Substitutions in a minibinder against a Fur family transcriptional regulator

The target was a Fur family transcriptional regulator from Eubacteriales.

Target sequence: MDLETYLRKSNIKITKGRLNILQILLNSEDALSVDYIYEQCRKKELPIDLSTVYRTMDMFENKSLVDKFDLGDGKYNYKLKKEIHKHTLECCLCHKEVEIDCPMVQIEQIIKNKTGFTLMEHELKIKGVCDECKSASK

Starting binder sequence: SLNEEVLLRMLDKMRGFEREAIKRFFEEMIRYLERIERALERMGTKGAREVIPIIREYIRTLRDFIRKYLN

The two are predicted to dock like this:
């Protein structure tokens, strides 16, 4: 997994701290609190303070690298936003695609919290004809 | 949470495609939620019963959206 590419695509300056936080998020199937992320950084002997972890998670959310959840435990939890949480609409003639952020991420986490079940991530890929190709079919 | 504003933003990203393709996209989301609802009903636990109303509200919101903007 190329975490530097994730940061570059989001116009985020690469630092050791940011890469390590992303790696911690990548290694987890669960949404993580800032306190937990901070403890994992400490275990890796990363010289980062708690306030920097908070600021990093705010920035990652603003740049759409992570999803932020209120799981009912009095604190926010964060999970790496994965490409498989995106859906696509594709033109079957010219193959252009439109990506749509999945609006179901919150409900999937609520289901996990309330039932213990992790739903398999799904991807909707709908094919149709774009207006440009439809116009050209004459 | 899932509401009209979120769905309108999704619709804006799909402009440039036929209405029927866009409608099928939202209909497939409903089918996915219906499968989840049925699975939760079979599970029968307290936690599952707590989530089912939320799933039903998502389905209703999507159905209302399709009727208002895509029919």
């Amino acid at each position: 997994m190329d975490l530097e590419t994730y940061l570059r695509k989001s116009n985020i300056k690469i630092t050791k701290g940011r890469l390590n936080i992303l790696q911690i998020l990548l290694n987890s199937e669960d949404a993580l609190s800032v306190d937990y992320i901070y403890e994992q950084c400490r275990k890796k002997e990363l010289p980062i303070d708690l306030s920097t972890v908070y600021r990093t998670m705010d920035m990652f959310e603003n740049k759409s690298l992570v999803d932020k959840f209120d799981l009912g435990d009095g604190k926010y939890n964060y999970k790496l936003k994965k490409e498989i949480h995106k859906h696509t609409l594709e033109c079957c003639l010219c193959h252009k695609e439109v990506e749509i952020d999945c609006p179901m991420v919150q409900i999937e986490q609520i289901i996990k919290n309330k039932t213990g079940f992790t739903l398999m991530e799904h991807e909707l890929k709908i094919k149709g004809v774009c207006d440009e190709c439809k116009s050209a079919s004459k | 949470s899932l509401n009209e504003e979120v769905l309108l933003r999704m619709l804006d990203k799909m402009r440039g495609f036929e209405r029927e393709a866009i409608k099928r996209f939202f209909e497939e989301m409903i089918r996915y939620l219906e499968r989840i609802e049925r699975a939760l009903e079979r599970m029968g636990t307290k936690g599952a019963r707590e989530v089912i109303p939320i799933i039903r509200e998502y389905i209703r919101t999507l159905r209302d959206f399709i009727r208002k903007y895509l029919n």

All structures and outcomes were computed predictions, and none was measured in an experiment.

Trial 1. Per the model, Glu50→Asn + Leu62→Asn moved binding neither up nor down, so the starting design remained the incumbent, the best so far. In binder helix 3, Asn50 gave up a salt bridge to target Lys114, and Asn62 lost a marginal contact with target Met104. Neither interaction appeared essential.

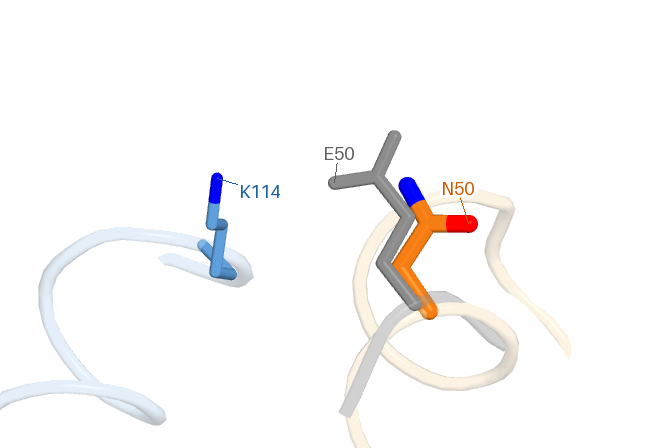
Glu50→Asn beside target Lys114, with the old side chain gray, the new one orange and the target blue. Throughout, dashed lines are the polar contacts of just the one model drawn; a bond that most other predictions lack is treated as absent in the text.

Trial 2. As a variant of the incumbent, Glu28→Gly + Leu33→Ala was predicted to bind about equally well and was not kept. Shortening these helix 2 residues removed most of their packing, Glu28 against target Leu124 and Ile126, and Leu33 against target Met104. Binder Tyr32 newly reached Met104, which may have compensated.

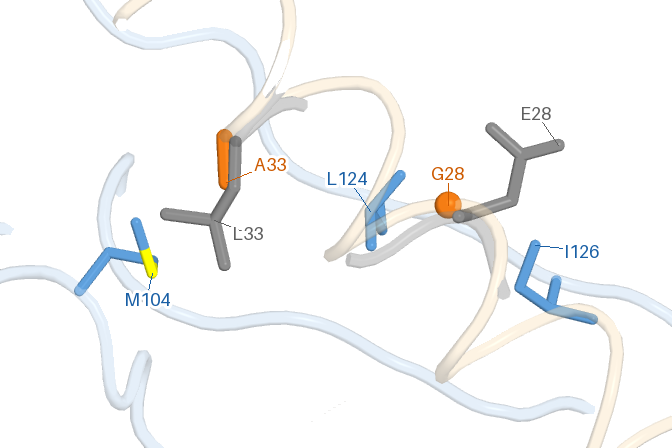
Glu28→Gly + Leu33→Ala with target Met104, Leu124 and Ile126.

Trial 3. Here Met43→Glu + Ile54→Ala kept predicted binding steady, and the incumbent stood. Glu43 in helix 2 lost the methionine's contacts with target Thr115 and Phe117, while Ala54 in helix 3 only grazed target Ile107. The original hydrophobic contacts apparently contributed little.

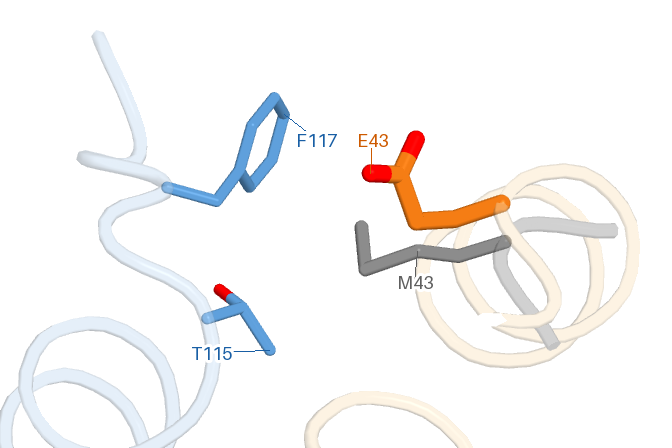
Met43→Glu with target Thr115 and Phe117.

Trial 4. The Met14→Tyr + Ala21→Ile variant showed reduced predicted binding and was dropped. Tyr14 in helix 1 traded target Leu89 for Val98 and hydrogen-bonded to the backbone of Glu99 and Asp101. Ile21 in helix 2 lay against target Gly128. Binder Glu18 lost its backbone hydrogen bond to target Val129, suggesting that added bulk displaced the loop between these helices.

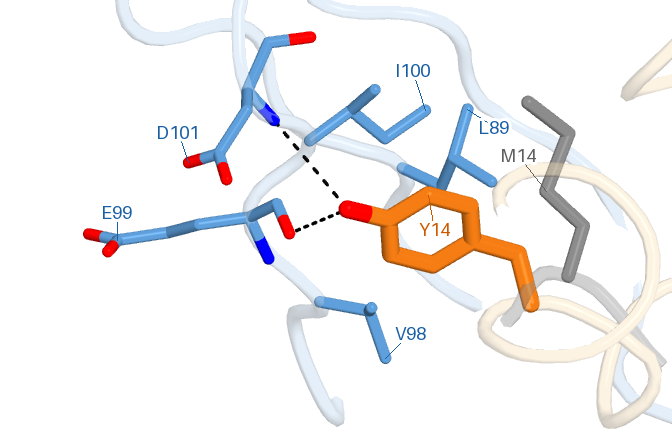
Met14→Tyr with target Leu89, Val98, Glu99, Ile100 and Asp101.

Trial 5. Modelled binding after Phe25→Tyr + Tyr58→Trp neither rose nor fell, and the pair was not retained. Tyr25 in helix 2 preserved the ring's packing against target His87, Ile100, Leu124 and Ile126 and added a hydrogen bond to His87. Trp58 in helix 3 extended to target Pro103. Both sites seemed to accept larger aromatics without benefit.

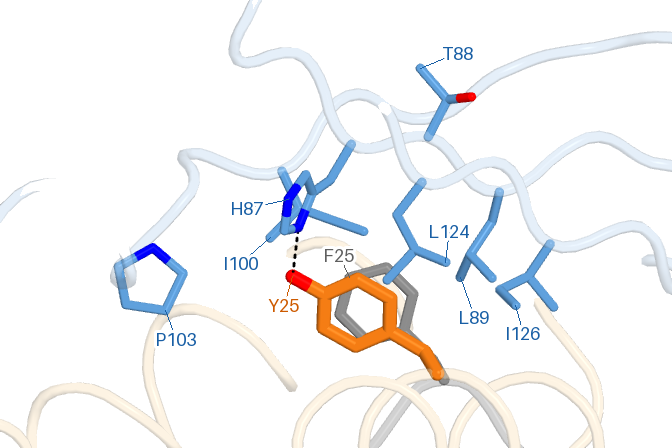
Phe25→Tyr with target His87, Ile100, Leu124 and Ile126.

Trial 6. Relative to the incumbent, Glu28→Leu + Gly47→Arg was a weaker predicted binder and was discarded. Leu28 still touched target Leu124 and Ile126. Arg47 in helix 3 lay against target Lys114, and binder Met43 lost contact with target Thr115. Bringing positive charges together may have been costly, although the arginine was not tested alone.

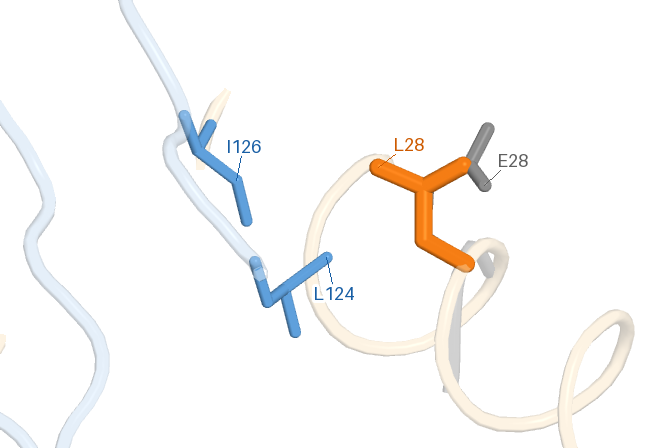
Glu28→Leu with target Leu124 and Ile126.

Trial 7. Here Gly16→Val + Glu28→Met lowered computed binding, leaving the incumbent in place. Val16 kept the loop's backbone hydrogen bond to target Asp131, and Met28 kept the packing against target Leu124 and Ile126, so direct contacts did not explain the decline. Valine may have strained a loop suited to glycine, since binder Glu18 stopped packing against target Val129.

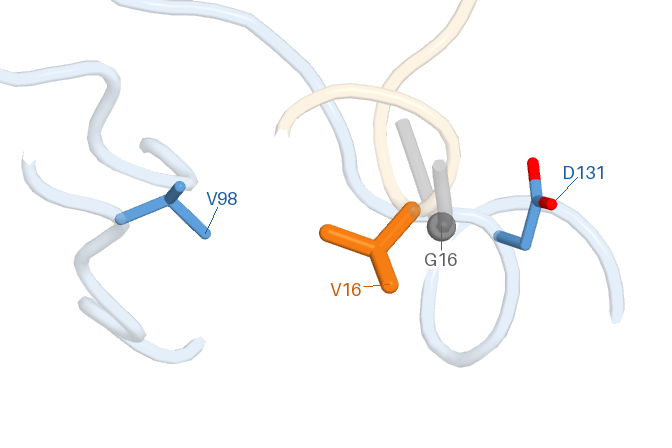
Gly16→Val with target Val98 and Asp131.

Trial 8. The Phe17→Val + Arg24→Phe variant showed greatly reduced predicted binding and was rejected. It could not be placed reliably on the target. In the incumbent, loop residue Phe17 nestled among target Leu89, Glu90, Cys91, Lys96, Val98 and Cys130, and Arg24 in helix 2 hydrogen-bonded to the backbone of target Lys127. Valine was plausibly too small to replace the ring.

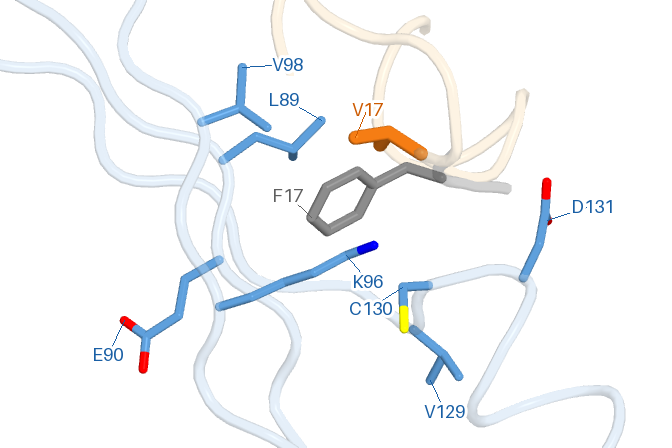
Phe17→Val laid onto the incumbent's pose, with target Leu89, Lys96, Val98 and Cys130.

Trial 9. Per the model, binding after Met29→Gln + Glu50→Tyr + Val51→Leu moved sharply downward, and the incumbent stayed. Met29 in helix 2 had contacted target Pro103 and Met104, Glu50 had paired with target Lys114, and Val51 in helix 3 had touched target Ile111 and Lys114. Added polarity at 29 or crowding at 50 and 51 was a possible cause, but the variant's pose was too uncertain to tell.

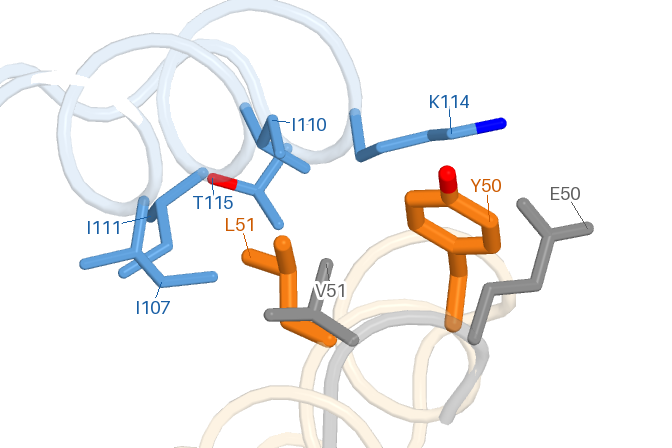
Glu50→Tyr + Val51→Leu laid onto the incumbent's pose, with target Ile110, Ile111 and Lys114.

Trial 10. As a variant of the incumbent, Glu18→Asp + Tyr32→Arg was a stronger predicted binder and replaced it. Tyr32 in helix 2 had hydrogen-bonded to target Glu108 and His122. Arg32 instead formed a salt bridge with target Glu121, bonded to the His122 backbone and packed against Met104 and Leu124. The shorter Asp18 lost a salt bridge to target Lys134 but gained another hydrogen bond to the Val129 backbone. Charge pairing, a better anchored loop or both could have helped.

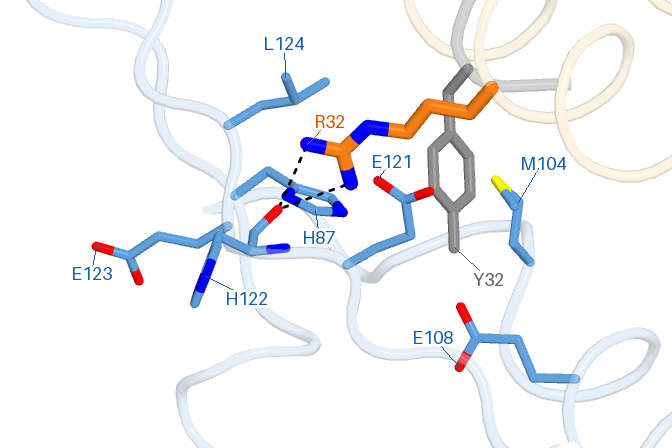
Tyr32→Arg with target Met104, Glu108, Glu121, His122 and Leu124.

Trial 11. Here Met29→Leu + Glu50→Asp held predicted binding level and was not carried forward. Leu29 retained target Pro103 and Leu124 but lost Met104, so another hydrophobic side chain seemed sufficient. Asp50 scarcely reached target Lys114, again suggesting that this salt bridge was dispensable.

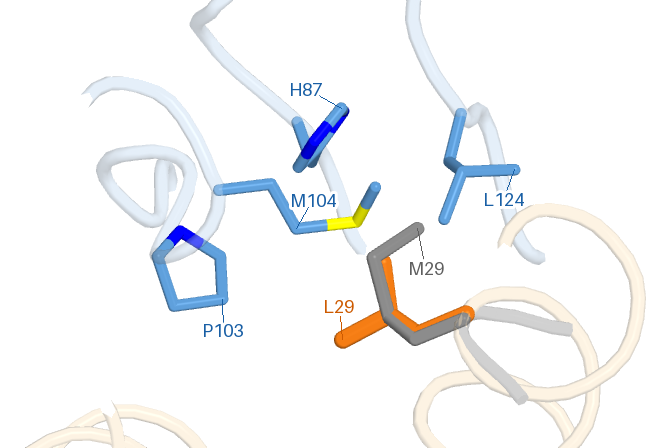
Met29→Leu with target His87, Pro103, Met104 and Leu124.

Trial 12. The Arg24→Tyr + Ile36→Arg variant showed improved predicted binding and became the incumbent. Ile36 in helix 2 had touched only target Leu119. Arg36 formed salt bridges with target Glu108 and Glu121, bonded to the Leu119 backbone and extended the packing to Met104 and Ile111. A long chain with a positive tip appeared to suit this hydrophobic patch flanked by acids. Tyr24 exchanged the bond to target Lys127 for packing against Ile126 and may also have contributed.

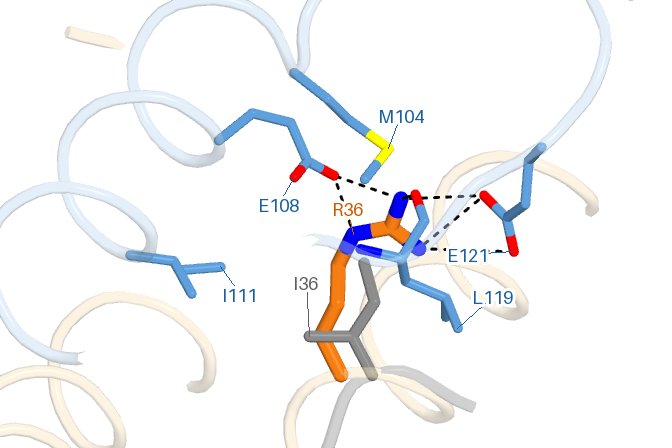
Ile36→Arg with target Met104, Glu108, Ile111, Leu119 and Glu121.

Trial 13. Modelled binding after Phe17→Asp + Tyr58→Val fell steeply, and the pair was discarded. No dependable arrangement of the complex emerged. Aspartate put a small, charged group where Phe17 had covered target Leu89 and Val98, and valine removed the ring resting on target Ile107. Together with trial 8, this implicated Phe17 without isolating it.

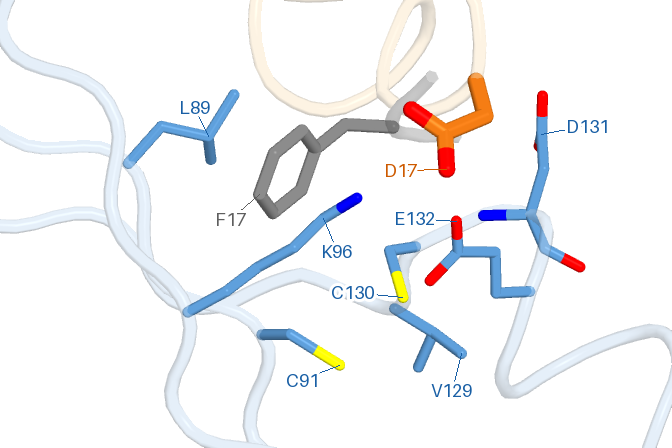
Phe17→Asp laid onto the incumbent's pose, with target Leu89, Cys91, Lys96 and Cys130.

Trial 14. Compared with the incumbent, Arg32→Lys + Glu50→Phe was a weaker predicted binder and was not kept. Despite its charge, Lys32 lost both the salt bridge to target Glu121 and the bond to the His122 backbone, suggesting that arginine's reach and branched tip mattered. Phe50 replaced the salt bridge to target Lys114 with packing alone and may have shared the cost.

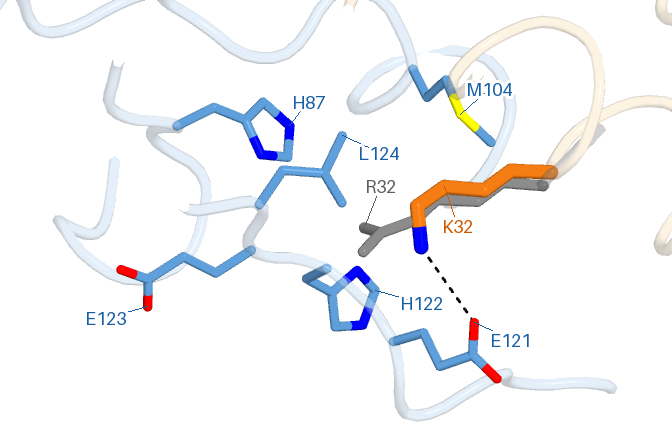
Arg32→Lys with target Met104, Glu121, His122 and Leu124.

Trial 15. Here Arg35→Lys + Ile54→Glu kept computed binding steady, and the incumbent stood. Lys35 in helix 2 preserved a salt bridge to target Glu121 and also touched Leu119, so either positive residue seemed adequate. Glu54 still lay against target Ile107, consistent with a permissive position.

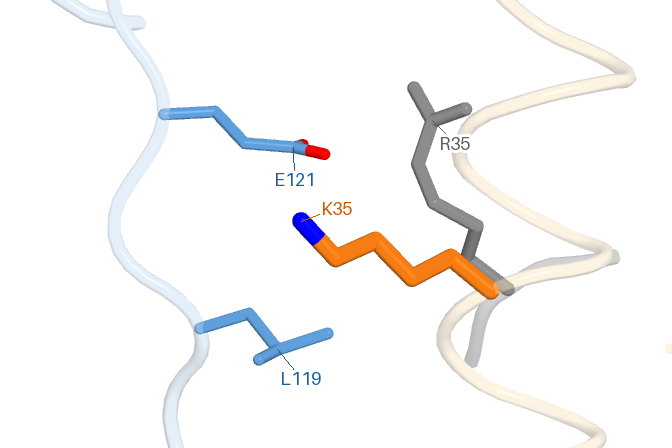
Arg35→Lys with target Leu119 and Glu121.

Trial 16. The Phe17→Tyr + Glu28→Arg + Arg32→Gln variant showed much lower predicted binding and was rejected. Tyr17 kept the ring's contacts and added a bond to the backbone of target Lys96, while Arg28 still touched target Leu124. Neutral Gln32 retained the bond to target His122 but lost the Glu121 salt bridge, and binder Arg36 withdrew from target Met104 and Ile111. These losses offered the likeliest explanation, though the other substitutions could not be excluded.

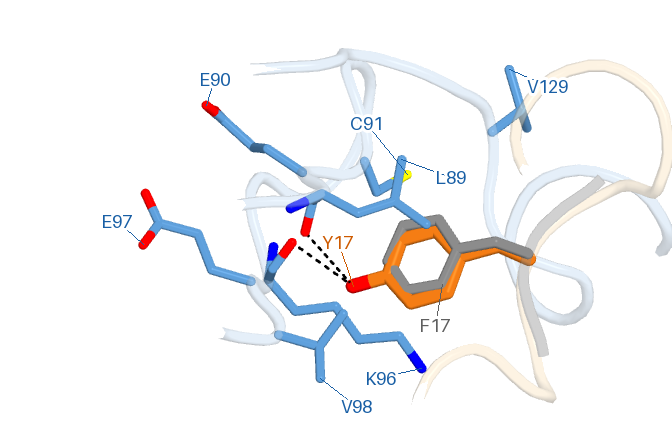
Phe17→Tyr with target Leu89, Glu90, Cys91, Lys96 and Val98.

Trial 17. Per the model, Arg32→Tyr + Arg36→Leu moved binding far downward, and the incumbent remained. Tyr32 hydrogen-bonded to target Glu108, and Leu36 packed against target Ile111 and Leu119. However, both positions lost their salt bridges, as did binder Arg35. Neutral contacts apparently could not replace charge pairing with target Glu108 and Glu121.

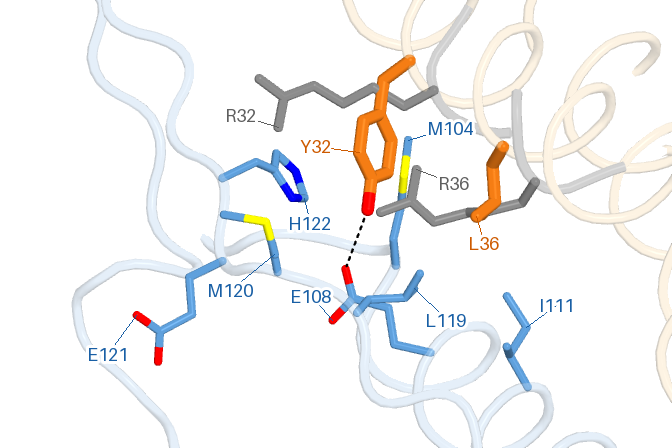
Arg32→Tyr + Arg36→Leu with target Glu108, Ile111, Leu119, Glu121 and His122.

Trial 18. As a variant of the incumbent, Val6→Ala + Lys13→Glu + Leu62→Trp was a stronger predicted binder and was adopted. In helix 1, position 6 had no stable target contact before or after, and position 13 stayed at the fringe of target Val98 and Glu99. Trp62 reached target Pro103, where leucine had made no lasting contact, and binder Met29 gained target His87. The larger ring was a plausible, but not isolated, source of the gain.

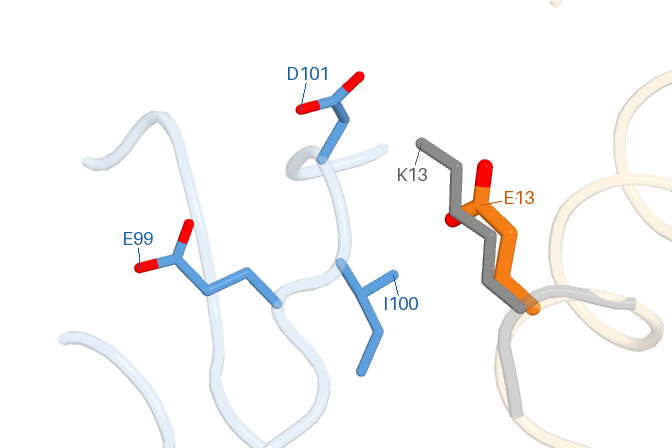
Lys13→Glu with target Glu99, Ile100 and Asp101.

The best design came from trial 18 and carried Val6→Ala + Lys13→Glu + Glu18→Asp + Arg24→Tyr + Tyr32→Arg + Ile36→Arg + Leu62→Trp. Its predicted binding was far better than that of the starting design, and its interface was modelled with confidence.

Final binder sequence: SLNEEALLRMLDEMRGFDREAIKYFFEEMIRRLERRERALERMGTKGAREVIPIIREYIRTWRDFIRKYLN

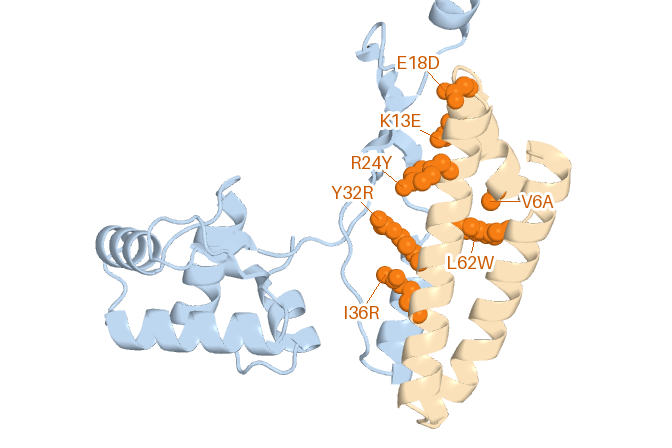
The final complex, with the target pale blue, the binder pale orange and side chains that differ from the start as orange spheres.

Overall, the predictions favored arginines at binder positions 32 and 36, facing the acidic patch of target Glu108 and Glu121, with arginine or lysine alongside at 35. In the binder loop they favored Phe17 against target Leu89 and Val98, flanked by Gly16 and Asp18 bonding to the target backbone. The preferred hydrophobic face had phenylalanine or tyrosine at 25, methionine or leucine at 29, Tyr24 against target Ile126 and Trp62 against target Pro103. Binder positions 33, 43 and 54 tolerated the changes tried, and the salt bridge from 50 appeared optional.

The predictions disfavored variants that shrank residue 17, replaced Arg32 or Arg36, or added bulk at 14, 16, 21 or 47 or around 50 and 51. Because every trial combined substitutions, these preferences for individual positions remained inferences.